A nanobody against bacterial phosphopantetheine adenylyltransferase

The target is phosphopantetheine adenylyltransferase, a bacterial enzyme of coenzyme A biosynthesis. The site spans a helix and the strands beside it, where a hydrophobic patch is bordered by charged side chains. All structures and outcomes here are computed, and none has been checked by experiment.

Target sequence: MTKAVFPGTFDPIHFGHIDIARRAAEMFDEVIIAVYDKPLKNLVFGAEQRLALVRESFAEDPKIKVVPFSGLVVEFCRAVNAQVIVRGLRVFSDFEHEFRMAHANRRLAPDIETMLFITQEQHTFLSSTTVREIASLGGDIRTMVPPHVERALNDQFNASADGRDGRHVTSLRD

Starting nanobody: DVQLQESGGGLVQAGGSLRLSCAASGSIDSFETLGWWRQAPGKEREFVARIDNEGSTLLADSVKGRFTISIDSAENTLALQMNRLKPEDTAVYYCFAFSSDLYWGQGTQVTVSS

Predicted starting complex, target first:
């Protein structure tokens, strides 16, 4: 039985992530979405919210499991007996970072491989940062995220009109 | 829902031995993997050992040769035998089980005095 881990923050999950996870599920017996569970200051959603949004996105995908994680991804892979780390590659500029991370992970655990999925053309510029930026400006994100994620972002930015003043949206890169 | 309960922790002298047990509310043979993590004060959780449903084991390099992980299907327990303990092994030890979700126990304190 082959297992893959797709690690990330998912703040929020978007259709690019969903596409990669489902394509990985066609190649592996299980895909484990590992959602980073430590509190981080510059995120829109808390860890419990991010986990819930990811779980709902895959509620009808029996080969996809969603669990929290922290620490080294390769140690998590060992704990769940997964052989592969799955990541997405949107544009060539992502490659240098993913290449360095894959080398670091292989140095720590030579028995665990990293697999990069090339994103579909319509998702080339889709990132969590872009989704957050457009939503914070009142833009239409319906083609970027599932309806439950759209509602969560709209609720967050409506409720955080006060918090928007204390919140920086400074990067379009995720 | 799966409940996991650790036992067997305590205070032990360096060089000594300790055996941890983890009892599961459901059949322990139904999980894909079972294992142990630990967390020392002020540190991230650290992988210790796992065993899968084929009986294949993996131990962290820091404990390899000193710790042994096993399943007792008759008692429905997971065990961690810890030999030649070092002060560096001082931590809260958590049992985990993975199948449809990842389940954790409450933790048991292991303290190794020099």
């Amino acid at each position: 039985m082959t297992k893959a881990v797709f690690p990330g923050t998912f703040d929020p999950i978007h259709f690019g992530h969903i596409d990669i996870a489902r394509r990985a599920a066609e190649m592996f017996d299980e895909v484990i979405i590992a959602v980073y569970d430590k509190p981080l200051k510059n995120l829109v959603f808390g860890a419990e919210q991010r986990l819930a949004l990811v779980r709902e996105s895959f509620a009808e995908d029996p080969k996809i499991k969603v669990v929290p994680f922290s620490g080294l991804v390769v140690e998590f892979c060992r704990a769940v007996n997964a052989q592969v780390i799955v990541r997405g590659l949107r544009v060539f500029s992502d490659f240098e970072h993913e290449f360095r991370m894959a080398h670091a992970n292989r140095r720590l655990a030579p028995d665990i491989e990293t697999m990069l999925f090339i994103t579909q053309e319509q998702h080339t510029f889709l990132s969590s940062t872009t989704v957050r930026e457009i939503a914070s400006l009142g833009g239409d994100i319906r083609t970027m995220v599932p309806p439950h994620v759209e509602r969560a972002l709209n609720d967050q930015f409506n409720a955080s009109a006060d918090g928007r003043d204390g919140r920086h949206v400074t990067s379009l890169r995720d | 829902d799966v409940q996991l309960q650790e036992s067997g922790g305590g205070l032990v002298q360096a060089g000594g031995s300790l055996r941890l047990s983890c009892a599961a509310s459901g059949s322990i043979d139904s999980f894909e993997t079972l294992g142990w993590w630990r967390q020392a004060p002020g540190k991230e959780r650290e992988f210790v050992a796992r065993i899968d449903n084929e009986g294949s084991t993996l131990l962290a390099d820091s404990v390899k040769g000193r710790f042994t992980i096993s399943i007792d299907s008759a008692e429905n327990t997971l065990a961690l035998q810890m030999n030649r303990l070092k002060p560096e092994d001082t931590a809260v030890y958590y049992c985990f089980a993975f199948s449809s979700d990842l389940y954790w126990g409450q933790g048991t304190q292991v303290t190794v005095s020099s």

Numbering runs sequentially along each chain, without an antibody scheme. The target's patch includes Ile32, Val67, Ala79 and Val80, with Lys3, Arg55, Lys65 and Arg78 around it. Each mutant is made from the parent sequence, meaning the best binder design so far.

The first mutant carries Leu58→Phe in CDR2, where the leucine rests against target Arg78. If this edit is made, binding is likely to be far better. Phe58 lies against the same arginine, and binder Thr33 gains contact with target Val80. A flat aromatic ring probably suits arginine better than leucine does, offering a broad face and possibly a cation–π interaction. This mutant becomes the parent sequence.

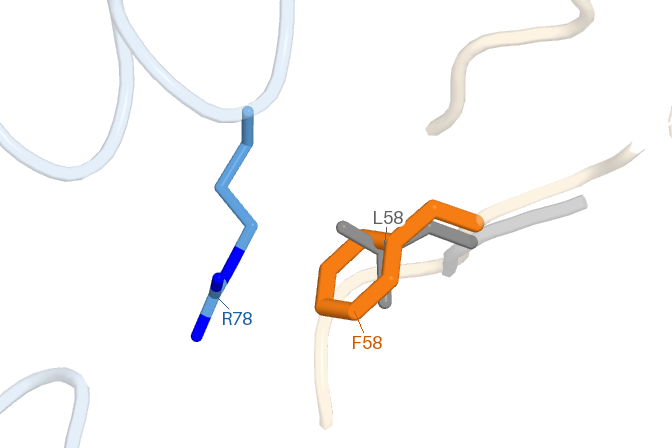
Leu58→Phe beside target Arg78, with the old side chain gray, the new one orange and the target blue. The close-ups each come from a single predicted structure, whose polar contacts are dashed; the text follows the consensus of the predictions, so the two can differ.

Phe98→Trp changes a CDR3 ring that sits against target Ile32, Lys65 and Val80. In the model, it renders the binder far less sticky. Trp98 keeps Ile32 and Val80 but trades Lys65 for Val67. Binder Leu102 gains target Phe76, while binder Glu32 loses its salt bridge to Lys65, and binder Thr33 and Trp37 lose some packing. The larger ring may push its neighbours out of position.

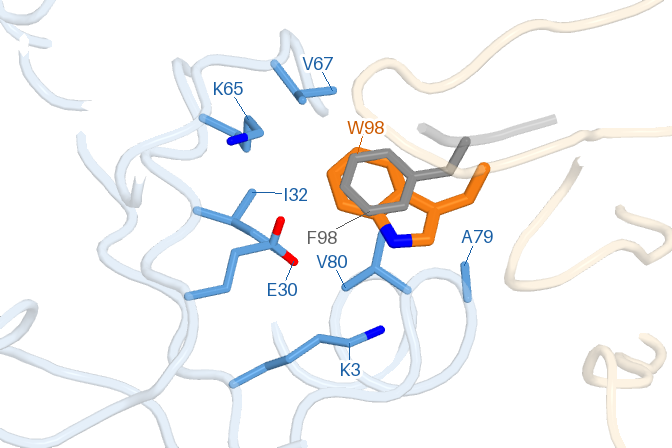
Phe98→Trp among target Ile32, Lys65, Val67 and Val80.

The next mutant combines Asp52→His, Phe96→Leu and Asp101→Glu. In CDR2, Asp52 grazes target Asn81; in CDR3, Phe96 covers target Ala79 and Asp101 forms a salt bridge with target Arg55. Against the parent sequence, the prediction is far worse. No reliable bound arrangement emerges, so contacts cannot show which edit is responsible.

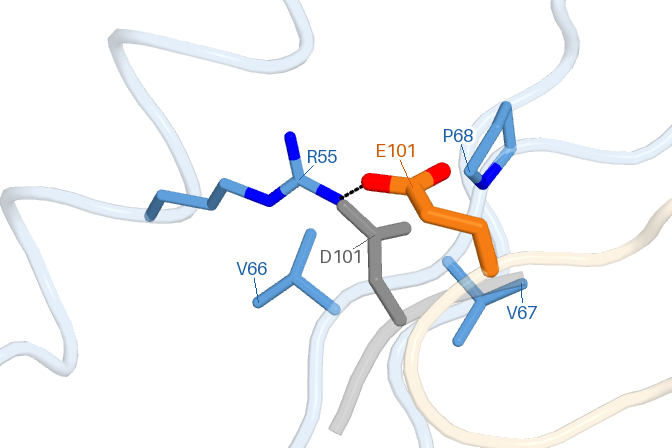
Asp101→Glu near target Arg55, Val66, Val67 and Pro68.

Asp101→Ser alone replaces the carboxylate paired with target Arg55. With this edit, binding is likely to be much poorer. Ser101 only brushes target Val67, and binder Thr33 and Arg50 lose their packing against target Val80 and Ala79, respectively. The salt bridge appears to be an anchor that a short, neutral side chain cannot replace.

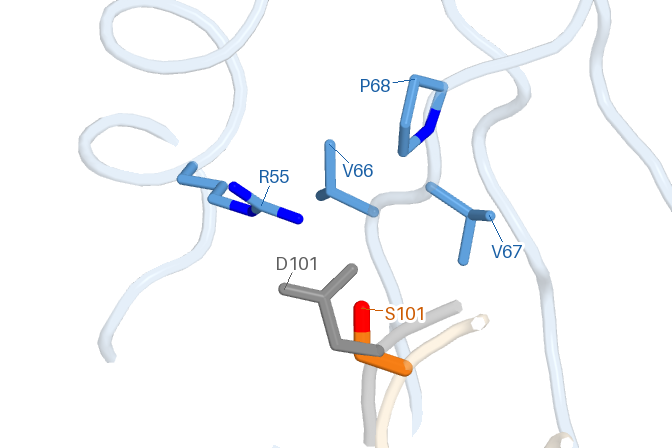
Asp101→Ser near target Arg55 and Val67.

Glu32→Asp, Phe58→Leu and Ser100→Asp come together. Glu32 in CDR1 pairs with target Lys3 and Lys65, close to the like-charged target Glu30. Phe58 lies on target Arg78, and Ser100 in CDR3 skims Lys65. These edits are predicted to leave the binder less sticky. Asp32 keeps the same charged neighbours and Asp100 adds a salt bridge to Lys65, but binder Phe98 comes off that lysine and binder Arg50 comes off target Ala79. Given the first mutant, the return to leucine is the likeliest cost.

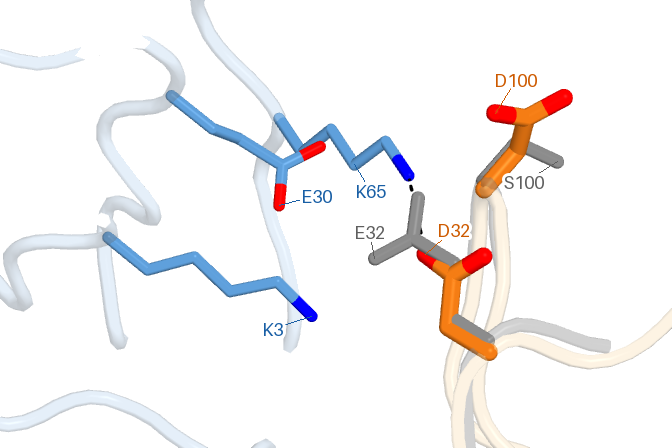
Glu32→Asp and Ser100→Asp with target Lys3, Glu30 and Lys65.

Another mutant carries Arg50→Tyr, Phe96→Tyr and Leu102→Met. Arg50 in CDR2 hydrogen-bonds to target Asn81 and the backbone of target Arg78. Both it and Phe96 touch target Ala79, while Leu102 in CDR3 meets target Val67. The computed result is far worse than the parent sequence. Tyr50 keeps the bond to Asn81 but loses the backbone bond, and binder Thr33 leaves target Val80. Tyr96 adds a hydrogen bond to the Ala79 backbone, and Met102 also reaches target Phe76. Losing the arginine may outweigh these additions, though no edit is isolated.

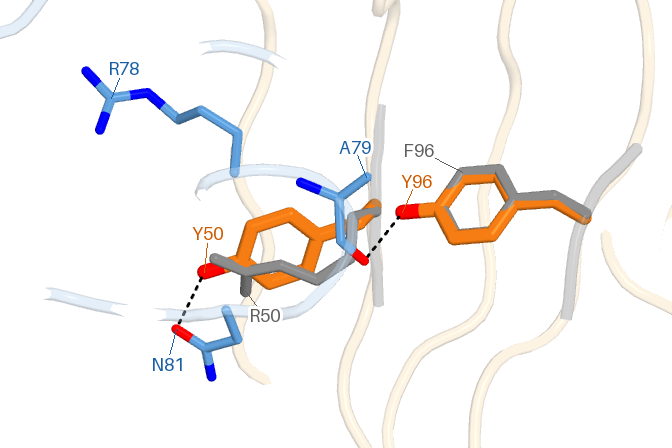
Arg50→Tyr and Phe96→Tyr with target Arg78, Ala79 and Asn81.

Thr33→Met, Phe58→Tyr and Phe98→Glu alter all three CDRs. Thr33 hydrogen-bonds to the backbone of target Ala79 and touches Val80, Phe58 covers target Arg78, and Phe98 sits on the hydrophobic patch. If these edits are made, binding is expected to be far poorer. The model finds no dependable placement for the binder. A carboxylate facing nonpolar side chains is a plausible cause, as is the loss of the threonine hydroxyl.

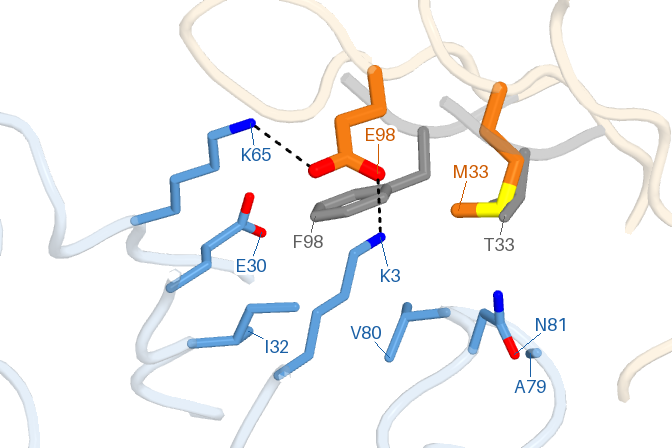
Phe98→Glu and Thr33→Met with target Ile32, Lys65, Ala79 and Val80.

Arg50→Trp changes only the residue that reaches target Arg78, Ala79 and Asn81 at the end of the helix. It renders the modelled binder much less sticky, and its position on the target becomes uncertain. A rigid indole probably cannot reproduce the flexible reach and hydrogen bonds of arginine, whose positive charge may also suit the exposed carbonyls of a helix end.

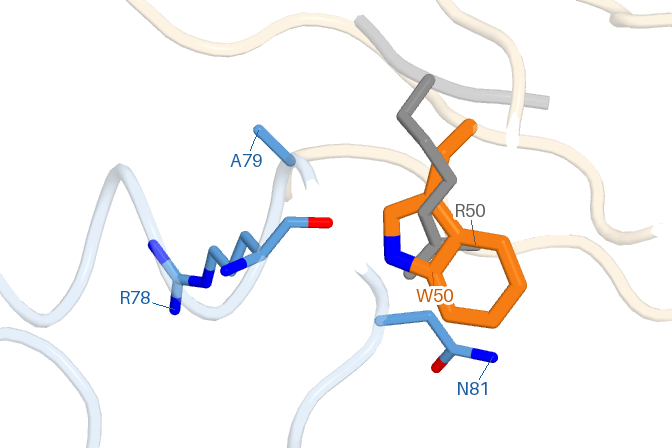
Arg50→Trp beside target Arg78, Ala79 and Asn81.

Arg50→Gly, Asp101→Ser and Leu102→Phe replace the binder's contacts with that helix end, target Arg55 and target Val67, respectively. Relative to the parent sequence, predicted binding is far worse, with no trustworthy complex to inspect. Asp101→Ser is already costly alone, and removing the Arg50 side chain probably adds to the damage. The effect of Phe102 cannot be separated.

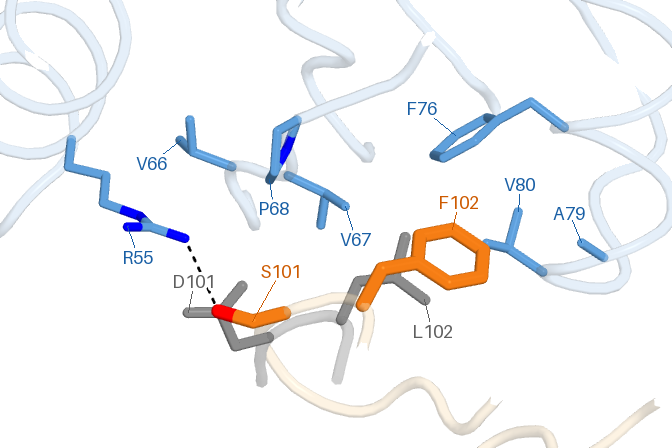
Leu102→Phe and Asp101→Ser with target Arg55, Val67, Pro68 and Phe76.

Phe98→Leu puts a smaller aliphatic group in place of the ring touching target Ile32, Lys65 and Val80. With this change, binding is likely to be much poorer. The binder has no well-defined position in the model. Hydrophobicity alone seems insufficient here, and the earlier tryptophan result suggests that size and shape must both match.

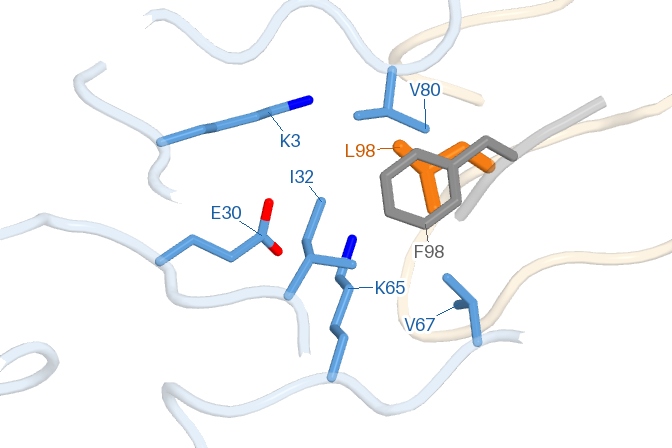
Phe98→Leu among target Ile32, Lys65, Val67 and Val80.

Phe58→Gln, Phe98→Tyr and Ser99→Asn are made together. Phe58 rests on target Arg78, Phe98 occupies the patch, and Ser99 makes a backbone hydrogen bond with target Lys65. The combination is predicted to make the binder far less sticky, and its contacts cannot be assigned reliably. Losing the ring at 58 or bringing a hydroxyl onto the patch could each contribute.

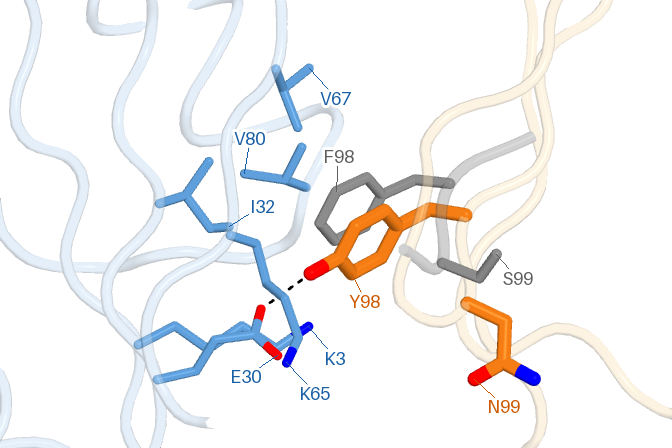
Phe98→Tyr and Ser99→Asn with target Ile32, Lys65, Val67 and Val80.

Ser100→Ala removes the hydroxyl from a residue in only glancing contact with target Lys65. Against the parent sequence, the prediction is about equivalent. Ala100 lightly touches target Lys65 and Val67, which suggests that the hydroxyl contributes little. The edit is not carried forward.

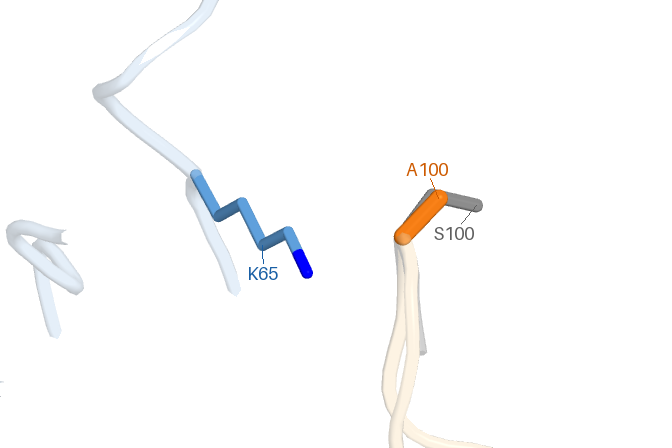
Ser100→Ala beside target Lys65.

Phe98→Lys places a flexible, positive side chain where the ring meets target Ile32, Lys65 and Val80. If it is made, binding is likely to be far poorer. No convincing complex is obtained. Lysine presumably gives up the ring's packing while bringing like charge near target Lys3 and Lys65.

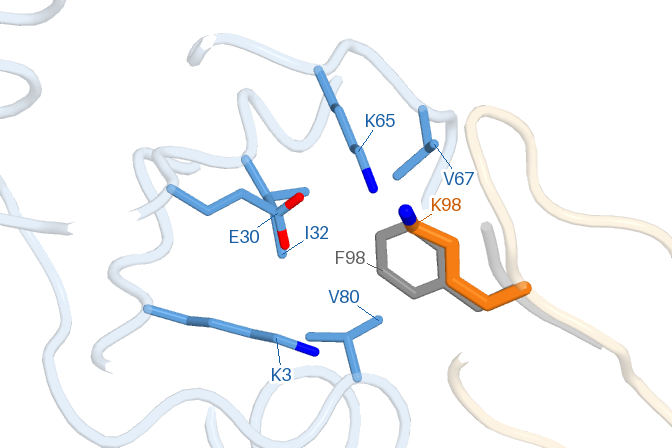
Phe98→Lys laid onto the parent sequence's pose, with target Lys3, Ile32, Lys65 and Val80.

Phe58→Gly, Phe96→Val and Leu102→Ile change the residues lying against target Arg78, Ala79 and Val67, respectively. Together they leave the binder much less sticky in the model, without a settled binding mode. Removing both aromatic rings probably strips too much packing from the target helix, although the individual effects are unresolved.

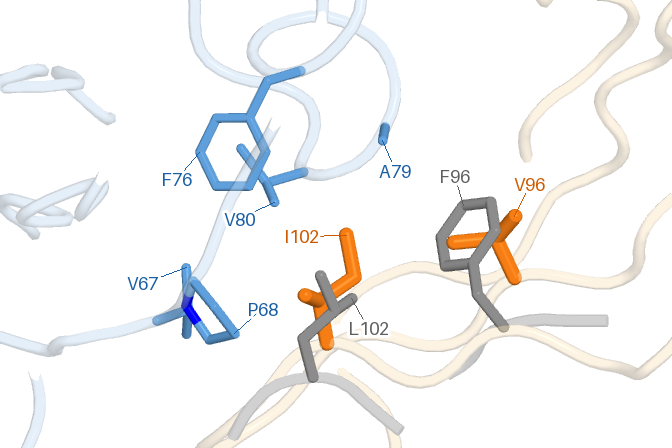
Leu102→Ile and Phe96→Val with target Val67, Phe76, Ala79 and Val80.

Ile28→Leu, Phe96→Trp and Ser100→Asp form the next mutant. Ile28 in CDR1 has no persistent contact with the target, Phe96 covers target Ala79, and Ser100 grazes target Lys65. Compared with the parent sequence, predicted binding is better. Trp96 spans target Ala79 and Val80, and Asp100 forms a salt bridge with Lys65, while Leu28 still makes no steady contact. Binder Leu102 gains target Pro68, and binder Phe98 loses its contact with Lys65. Broader hydrophobic cover and the added charge pair are both plausible reasons, but neither is tested alone. All three edits enter the parent sequence.

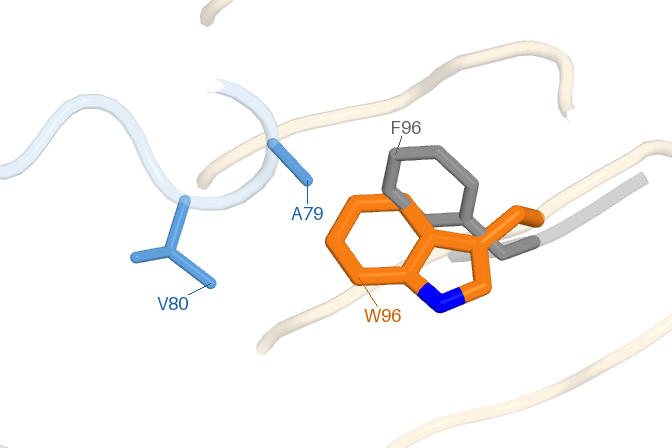
Phe96→Trp beside target Ala79 and Val80.

Leu102→Ile moves the branch point of a side chain that now touches target Val67 and Pro68. If this edit is made, binding is likely to be better. Ile102 keeps Val67 and gives up Pro68, so the contacts do not explain the gain; the more constrained isoleucine may simply fit more comfortably. Its earlier appearance with Gly58 and Val96 probably says more about those partners, though the parent sequence differs. The edit is kept.

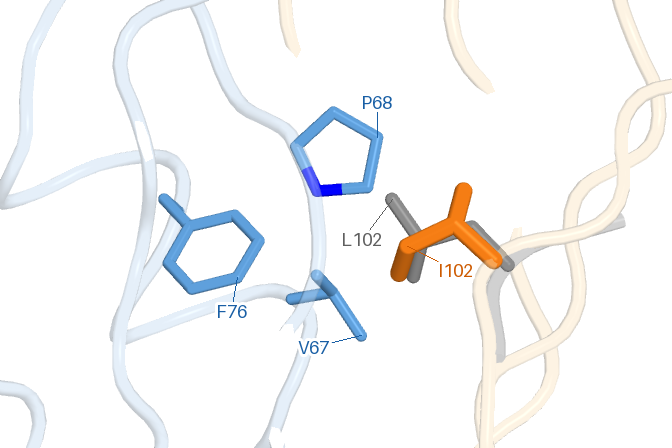
Leu102→Ile with target Val67, Pro68 and Phe76.

The best design overall carries Ile28→Leu, Leu58→Phe, Phe96→Trp, Ser100→Asp and Leu102→Ile. Its interface is modelled with confidence, and its predicted binding is far better than that of the starting nanobody.

Final sequence: DVQLQESGGGLVQAGGSLRLSCAASGSLDSFETLGWWRQAPGKEREFVARIDNEGSTFLADSVKGRFTISIDSAENTLALQMNRLKPEDTAVYYCWAFSDDIYWGQGTQVTVSS

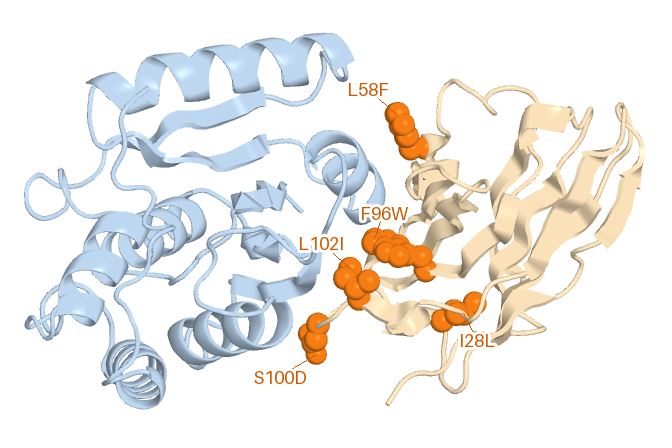
The whole final complex, with the target pale blue, the binder pale orange and side chains that differ from the start as orange spheres.

The predictions favor a binder that lays aromatic side chains along the target helix and the adjoining patch. Binder Phe58 covers target Arg78, and the framework residues Trp37 and Phe47, never varied, lie against target Glu75 and Ala79. Binder position 96 appears to suit a large ring over target Ala79 and Val80, though tryptophan is tested only alongside other edits. Position 98 prefers phenylalanine against target Ile32, Lys65, Val67 and Val80, and position 102 does better with isoleucine than leucine against Val67 in the final background.

Around this core, the predictions favor acidic binder residues facing the target's basic rim: Asp101 at Arg55, Glu32 at Lys3 and Lys65, and, less certainly, Asp100 at Lys65. They also favor keeping binder Arg50 hydrogen-bonded to the helix end, where binder Thr33 and Asp52 add further bonds. The changes to avoid are a larger, smaller or charged residue at 98, a bulky ring at 50, loss of the ring at 58, and loss of the carboxylate at 101.